# Designing an Antibody Fv Against a KGK Family Protein

The target is a KGK family protein from Pleurocapsales, possibly a single domain of it.

Target sequence: MNTEANFKQIEHENSNTVVSFDNGATFKISKFMEKLNSFFVQSVLNSLSEQLKQTGLGNPPGYGGTWTKGIKAEILEPKSVEWKKGKIRMRVILEFCPDEPEEMKSDIAQQNGSSLDDIRQTIS

Starting Fv, numbered sequentially along each chain: VH: QVQLLQSGAELVRPGSSVKISCKASGYTFDDYYIHWVKQRPGQGLEWIGQISPEFGNAHYNGNFRDKATLTADKSSSTAYMHLSSLTSEDSAVYFCARQNVTDYDEIYWGQGTLVTVSA VL: DIQMTQSPASLSVSVGETVTITCRASENIDDYLIWYQQKQGKSPQLLVYAASKLADGVPSRFSGSGSGTQYSLKINSLQSEDFGSYYCQHLYSLPLTFGAGTKLEIK

This is the structural model for those sequences.
């Protein structure tokens, strides 16, 4: 099974979905994404212009939130005869790839449902 | 009610340093950049830099990179600017201002701090 | 760095006149432009944001316009309380530079 082909964005708005890692670190996705988005805007995007200047690529527009709202740009696609006007934006997403297809996972979860519900109830 | 209350006027000698404070109240300190701006007597406004209090990172105008250091203390909701190796060119009013990190329509200024560098 | 060229540097005008102040950015700033008013001895006060949107409480005789690299602040029917200094600032990329200012004085 190619697990990278099945990665899907996790719905994080209005979500009580929980992620747990092997080291025991456990997060509500909504809170994790809130911190990640804040860091992306305040630290990563604010520094991007300076990093690109150092590489000699020029000074693209970029000041934190402007990238997440959309910056006017034109693109020239391969084999196109003209530039297309539009906006470019950046955002961060979190994706998940289940080990098993959702239909198979539903059947297994029904057989073990009471145990998993206990675990979900302890995450609060 | 939003308030940025800056420390009082400073009279200092050349070669010394000064630390100006900007105490914030009435809003969530971590959700706003703190900017610092210089204004010499009879002159225009000059952007010094900004700090993100949530993460502690700062970005500077190149003209001030060796002059100013910006810090913030989240527990007291206070931003600081340290000015080093003072000369008469550093005599100015210094303002702090807050700006929302995602929206650009909320800008609020402190009252300013006069720094006078005199032999 | 984006440079803001503000003109004129000063104006001597009478109450009731219409005034236009301009800012030119050295590169496109996509309407990420702020106008401030500053009275003598006071902090700057926000007048216009996003090039054309009036801040809360600002009289409608003020208006901002422009796009790309060229922007203007217009004051219709000048009032005595409008005298002071005016500054533009861009919020498009770091550093966030100001124009040199325009001093508006009574004739």

All structures and binding effects described here are computed, not measured.

## Variant 1

Q: Which better describes VH Y33S/VL L94F: a stronger predicted binder than the starting design, or a weaker one?

A: A much weaker one. In the starting design, VH Tyr33 in CDR-H1 packs against target Gln42 and Tyr63 and hydrogen-bonds to Asn46, while VL Leu94 in CDR-L3 touches target Asn46 and Tyr63. The variant cannot be placed reliably on the target. Losing the large ring at VH 33 is a plausible cause, but the mutations are not separated here.

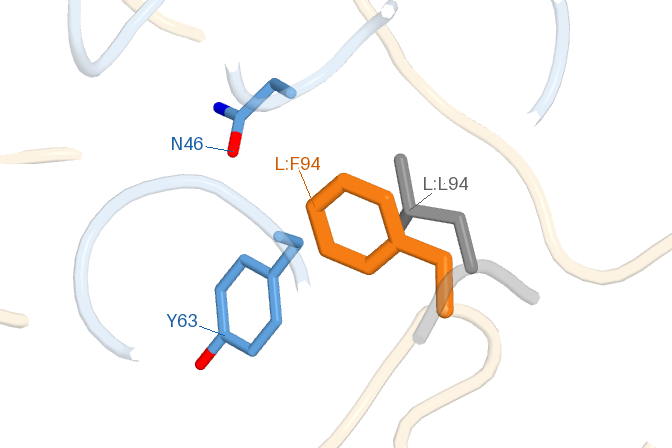
VL L94F beside target Asn46 and Tyr63, with the old side chain gray, the new one orange and target residues blue. Here and below, any dashes link polar atoms that lie close in one sampled model; the text follows the consensus of the predictions, so the two can differ.

## Variant 2

Q: If the current lead, still the starting design, acquires VH T102Y, which way is binding predicted to move?

A: Downward, most likely. VH Thr102 in CDR-H3 hydrogen-bonds through its backbone to target Lys69. Tyrosine could make the same bond, so its bulk may instead disturb the loop. With no dependable model of the complex, this remains a guess.

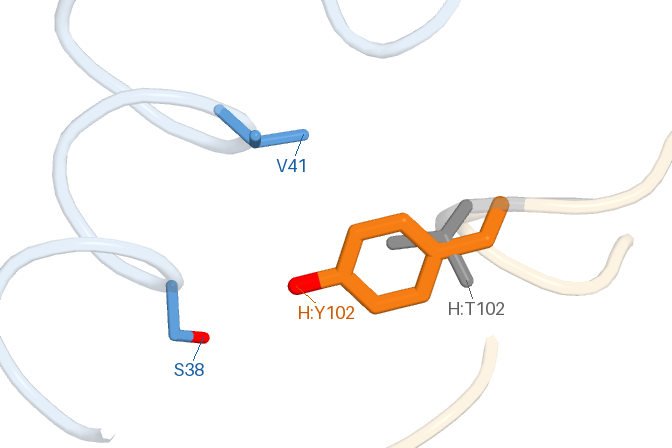
VH T102Y with target Ser38 and Val41.

## Variant 3

Q: Does VH F55Y/VL L94S hurt predicted binding?

A: Yes, severely. VH Phe55 in CDR-H2 lies against Lys35, Ser38, Phe39 and Gln42 on a target helix. Tyrosine adds a polar hydroxyl there, while serine removes most of the greasy side chain that VL Leu94 offers target Asn46 and Tyr63. Either could be costly, and the bound arrangement is too uncertain to say which.

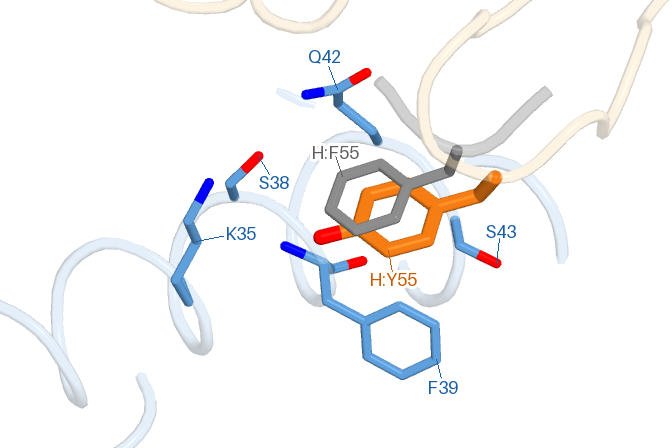
VH F55Y with target Lys35, Ser38, Phe39, Gln42 and Ser43.

## Variant 4

Q: Judge VH V101T/T102Y: does predicted binding drop?

A: Yes, it drops sharply. In the lead, VH Val101 rests on target Gln42, and VH Thr102 bonds to target Lys69. No trustworthy binding mode emerges for the variant. The loss exceeds that of T102Y alone, suggesting that swapping a valine methyl for a hydroxyl adds a penalty, at least beside the tyrosine.

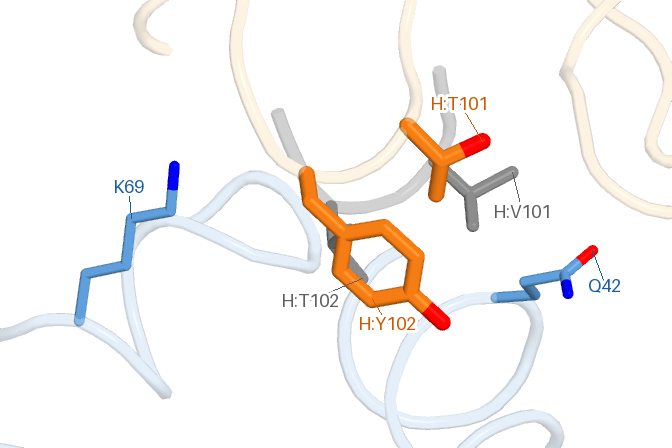
VH V101T/T102Y laid onto the earlier design's pose, with target Gln42 and Lys69.

## Variant 5

Q: Is VH F55P predicted to be a stronger or weaker binder than the current lead?

A: Far weaker. Proline gives up the aromatic ring that covers the target helix from Lys35 to Gln42, and it constrains the CDR-H2 backbone. Either effect could contribute, though the complex is modelled too uncertainly to show the new contacts.

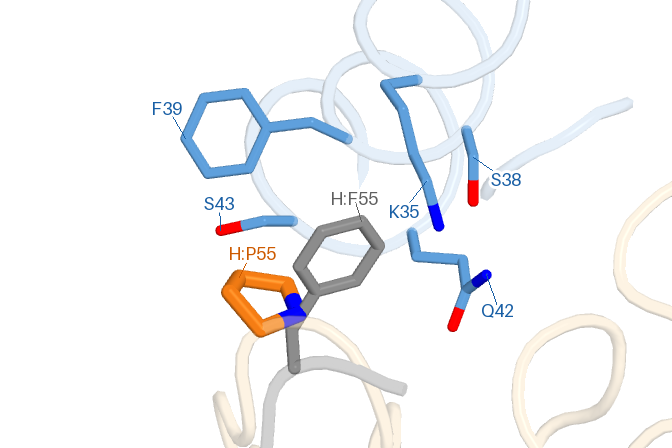
VH F55P with target Lys35, Ser38, Phe39, Gln42 and Ser43.

## Variant 6

Q: Would VH Y33F/VL L91F be expected to weaken binding?

A: No, predicted binding is about equivalent. VH Phe33 keeps the packing against target Gln42 and Tyr63 but lacks the hydroxyl that bonded to Asn46. In CDR-L3, VL Leu91 only grazes target Tyr63 and Thr66, whereas Phe91 settles against Tyr63. VH Asp30 and Val101 also gain target contacts, while VH His59 loses its bond to target Ser47. Gains may offset losses, and the lead is unchanged.

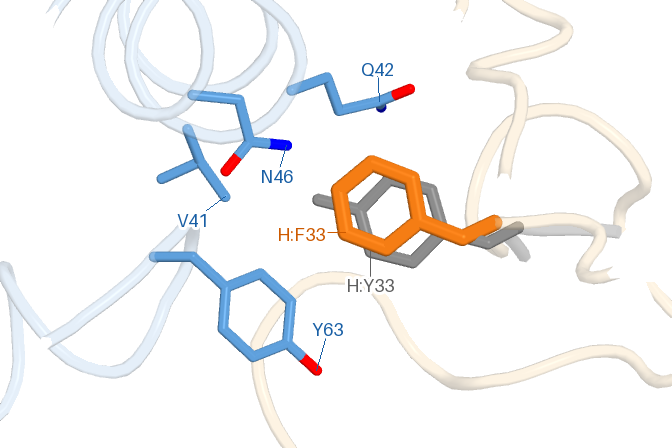
VH Y33F with target Val41, Gln42, Asn46 and Tyr63.

## Variant 7

Q: Which better describes VH D31N/VL L94F: a stronger predicted binder than the current lead, or a weaker one?

A: A stronger one, and both mutations are carried forward. VH 31 in CDR-H1 makes no lasting target contact as aspartate or asparagine. VL Phe94 packs against target Asn46 and Tyr63 as leucine did, and VH His59 loses its bond to target Ser47. A broader ring or the removal of a charge might help, but the contacts do not single out either. Since Phe94 is accommodated here, Y33S looks the likelier problem in variant 1.

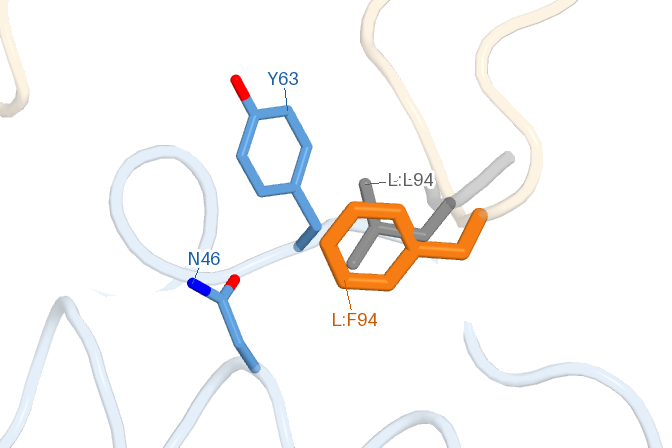
VL L94F with target Asn46 and Tyr63.

## Variant 8

Q: If the current lead acquires VL L96D, which way is binding predicted to move?

A: Probably nowhere, and the lead stays. VL Leu96 in CDR-L3 packs against target Tyr63, which the polar Asp96 only brushes. VH Tyr33 also loses its packing with that residue. The contacts do not explain why these losses cost so little.

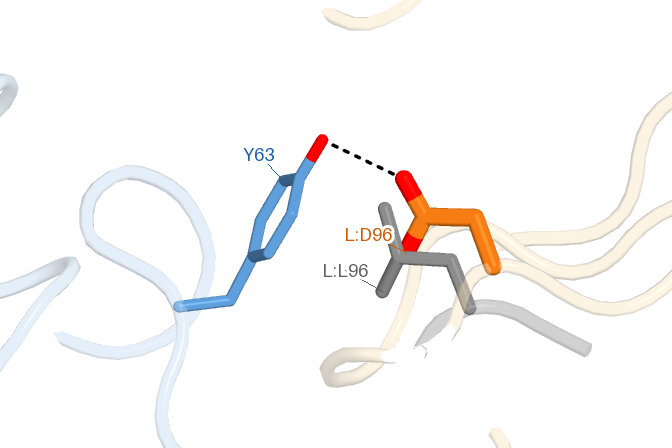
VL L96D with target Tyr63.

## Variant 9

Q: Does VH Q50P hurt predicted binding?

A: Yes, it hurts. In the current lead, VH Gln50 in CDR-H2 packs against target Tyr63. Proline makes no steady target contact, and the backbone hydrogen bond between VL Tyr92 and target Tyr63 disappears. Gains elsewhere, including a salt bridge from VL Asp30 to target Lys87, do not compensate. Position 50 probably needs enough reach to meet the tyrosine.

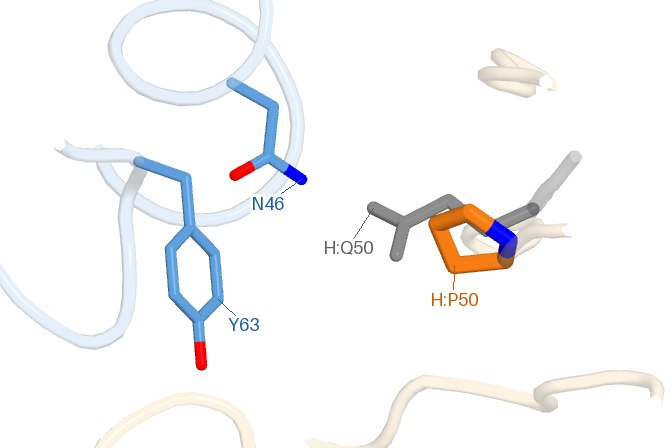
VH Q50P with target Asn46 and Tyr63.

## Variant 10

Q: Judge VH F55L/VL Y32H: does predicted binding drop?

A: Yes, it drops. VH Leu55 keeps target Phe39 and Gln42 and picks up Ser43, but leaves Lys35 and Ser38 uncovered. Neighbouring VH Glu54 loses its hydrogen bond to target Gln42. In CDR-L1, VL His32 packs against target Thr66 just as tyrosine did. The visible losses cluster around CDR-H2, although this pair cannot establish which mutation is responsible.

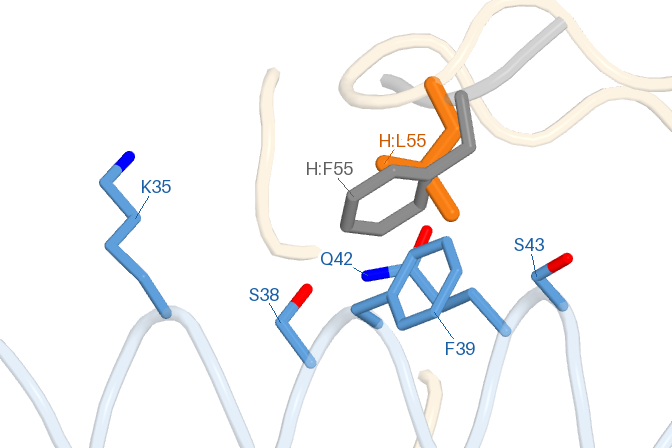
VH F55L with target Lys35, Ser38, Phe39, Gln42 and Ser43.

## Variant 11

Q: Is VH Q50F predicted to be a stronger or weaker binder than the current lead?

A: Stronger, and it becomes the new lead. VH Phe50 packs against target Asn46 as well as Tyr63. Further packing appears between VH His59 and target Glu50, VH Tyr104 and target Thr66, and VL Phe94 and target Ser49. An aromatic ring probably fills the space beside target Tyr63 better than glutamine or proline. The VL Tyr92 backbone bond is lost here too, so its loss alone is unlikely to explain variant 9.

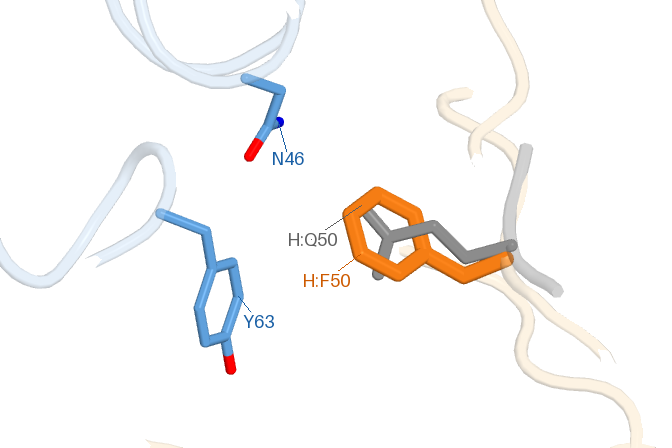
VH Q50F with target Asn46 and Tyr63.

## Variant 12

Q: Would VH N57G/Y104N be expected to weaken binding?

A: Yes, it gives a weaker predicted binder. VH Asn57 in CDR-H2 hydrogen-bonds to the backbone of target Gln42 and touches Ser43, and glycine does neither. VH Tyr104 in CDR-H3 packs against target Tyr63 and Thr66, while the smaller asparagine scarcely reaches Tyr63. Both mutations strip away contacts, so their shares of the loss are unknown.

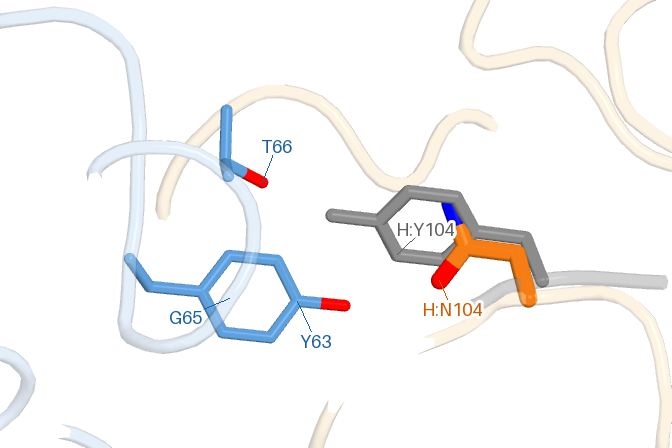
VH Y104N with target Tyr63, Gly65 and Thr66.

## Variant 13

Q: Which better describes VH Y33V: a stronger predicted binder than the current lead, or a weaker one?

A: A weaker one. VH Tyr33 packs against target Gln42 and hydrogen-bonds to Asn46, but valine merely skims Asn46. Contacts shift elsewhere too, and the salt bridge from VL Asp1 to target Lys53 is lost. Hydrophobicity alone seems insufficient without the reach of a ring.

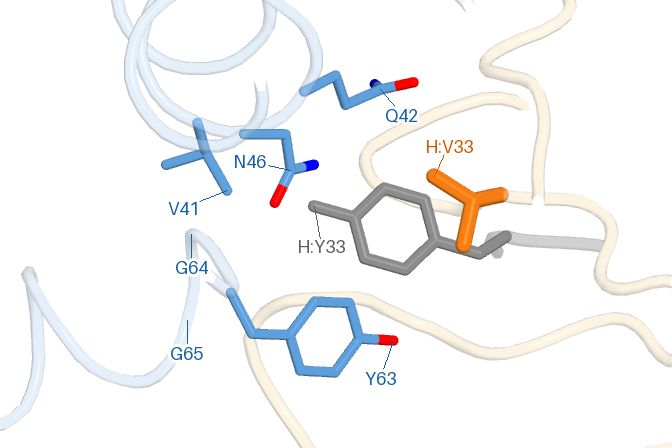
VH Y33V with target Val41, Gln42, Asn46, Tyr63, Gly64 and Gly65.

## Variant 14

Q: If the current lead acquires VH E54Y/V101P, which way is binding predicted to move?

A: Downward, most likely. VH Glu54 in CDR-H2 forms a salt bridge with target Lys35 and a hydrogen bond with Gln42. Uncharged tyrosine loses both and hardly touches Lys35. VH Pro101 still packs against target Gln42, as valine did. The missing charge pair is a plausible cause, though proline could also alter CDR-H3.

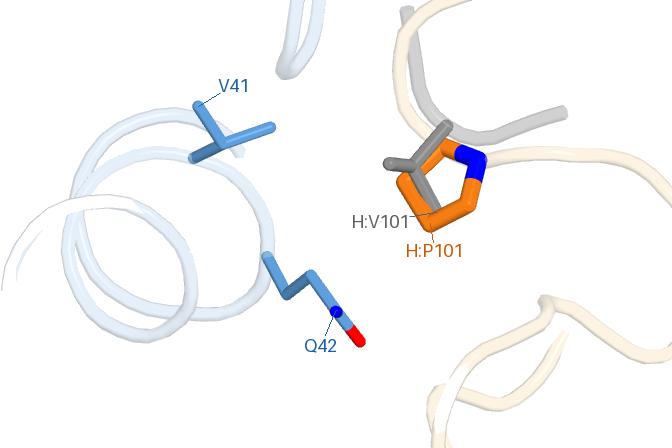
VH V101P with target Val41 and Gln42.

## Variant 15

Q: Does VH F55L on its own hurt predicted binding?

A: Yes, it hurts. As in variant 10, VH Leu55 meets target Phe39, Gln42 and Ser43 but not Lys35 or Ser38. VH Glu54 again loses its bond to target Gln42, and VH Asn57 its packing on target Ser43. This time the mutation is isolated, suggesting that a flat ring covers this helix better than a branched chain.

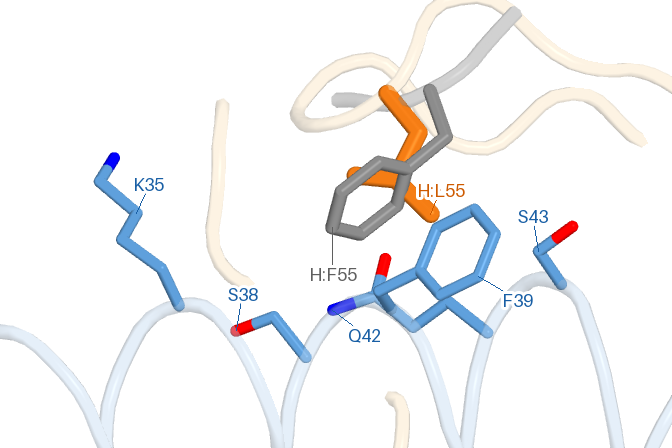
VH F55L with target Lys35, Ser38, Phe39, Gln42 and Ser43.

## Variant 16

Q: Judge VL L96D in the current lead: does predicted binding drop?

A: No, it climbs, and the mutation is kept. VL Asp96 retains leucine's packing against target Tyr63 and adds a hydrogen bond to it, while VH Gln99 gives up its own. VH Tyr104 trades packing for a hydrogen bond with target Thr66, and VL Asp1 and Ile2 reach target Asn59.

The same mutation was neutral in variant 8, and the backgrounds differ only by VH Q50F. VH Phe50 may therefore help hold target Tyr63 where the carboxylate can accept a bond from its hydroxyl.

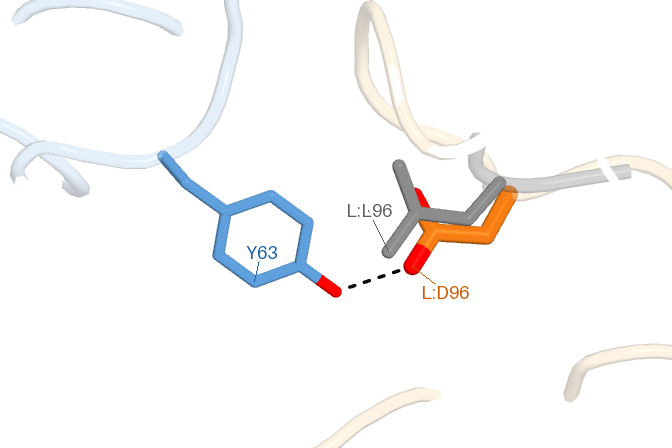
VL L96D with target Tyr63.

## Variant 17

Q: Is VH Y33T predicted to be a stronger or weaker binder than the current lead?

A: Weaker, so the lead stands. VH Tyr33 packs against target Gln42 and Tyr63 and bonds to Asn46, whereas threonine makes only glancing contact with Gln42 and Asn46. VH His59 also loses target Glu50, and VL Asp1 its salt bridge to target Lys53. A hydroxyl on a short side chain apparently cannot replace the ring.

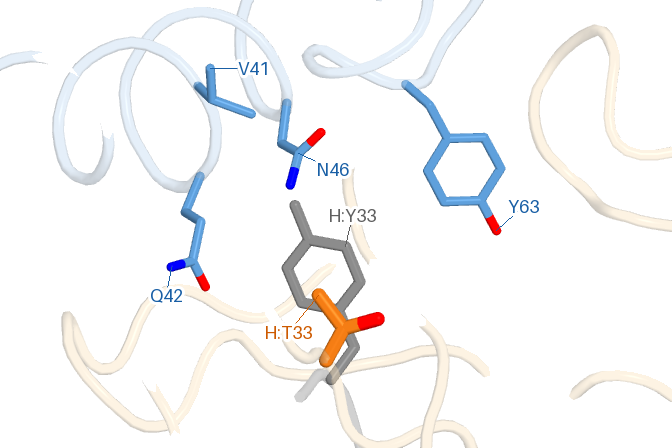
VH Y33T with target Val41, Gln42, Asn46 and Tyr63.

## The final design

The best design is variant 16, which carries VH D31N/Q50F and VL L94F/L96D. Its interface is modelled with confidence, and it is predicted to bind far better than the starting design.

Final sequence: VH: QVQLLQSGAELVRPGSSVKISCKASGYTFDNYYIHWVKQRPGQGLEWIGFISPEFGNAHYNGNFRDKATLTADKSSSTAYMHLSSLTSEDSAVYFCARQNVTDYDEIYWGQGTLVTVSA VL: DIQMTQSPASLSVSVGETVTITCRASENIDDYLIWYQQKQGKSPQLLVYAASKLADGVPSRFSGSGSGTQYSLKINSLQSEDFGSYYCQHLYSFPDTFGAGTKLEIK

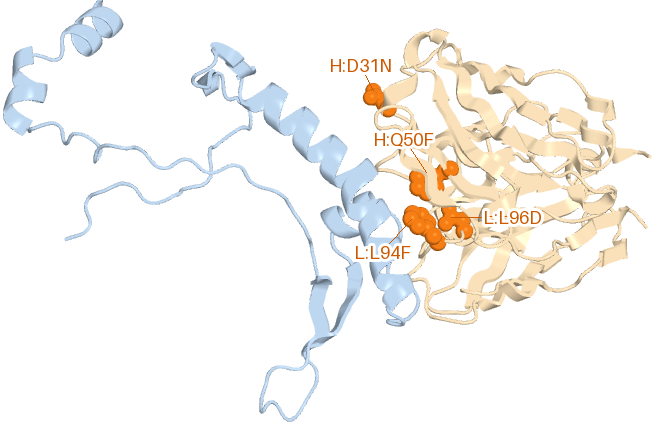
The whole final complex, with the target pale blue, the binder pale orange and side chains that differ from the start as orange spheres.

## What this target wants from a binder

The predictions favor surrounding Tyr63, in a target loop, with aromatic rings at VH 33, VH 50, VH 104 and VL 94. The preferences at the last two positions rest on paired mutations. Aspartate at VL 96 supplies a hydrogen-bond partner for that tyrosine, with a predicted benefit only once VH Phe50 is present.

Along the target helix, the predictions favor phenylalanine at VH 55, supported by acidic VH Glu54 facing target Lys35 and polar VH Asn57 bonding to the target Gln42 backbone. Those two supporting residues were changed only in pairs. In CDR-H3, compact VH Val101 and Thr102 are worth keeping beside VH Asp103, which pairs with target Lys69.

The predictions argue against small side chains at VH 33, proline at VH 50 or 55, leucine at VH 55 and tyrosine at VH 102.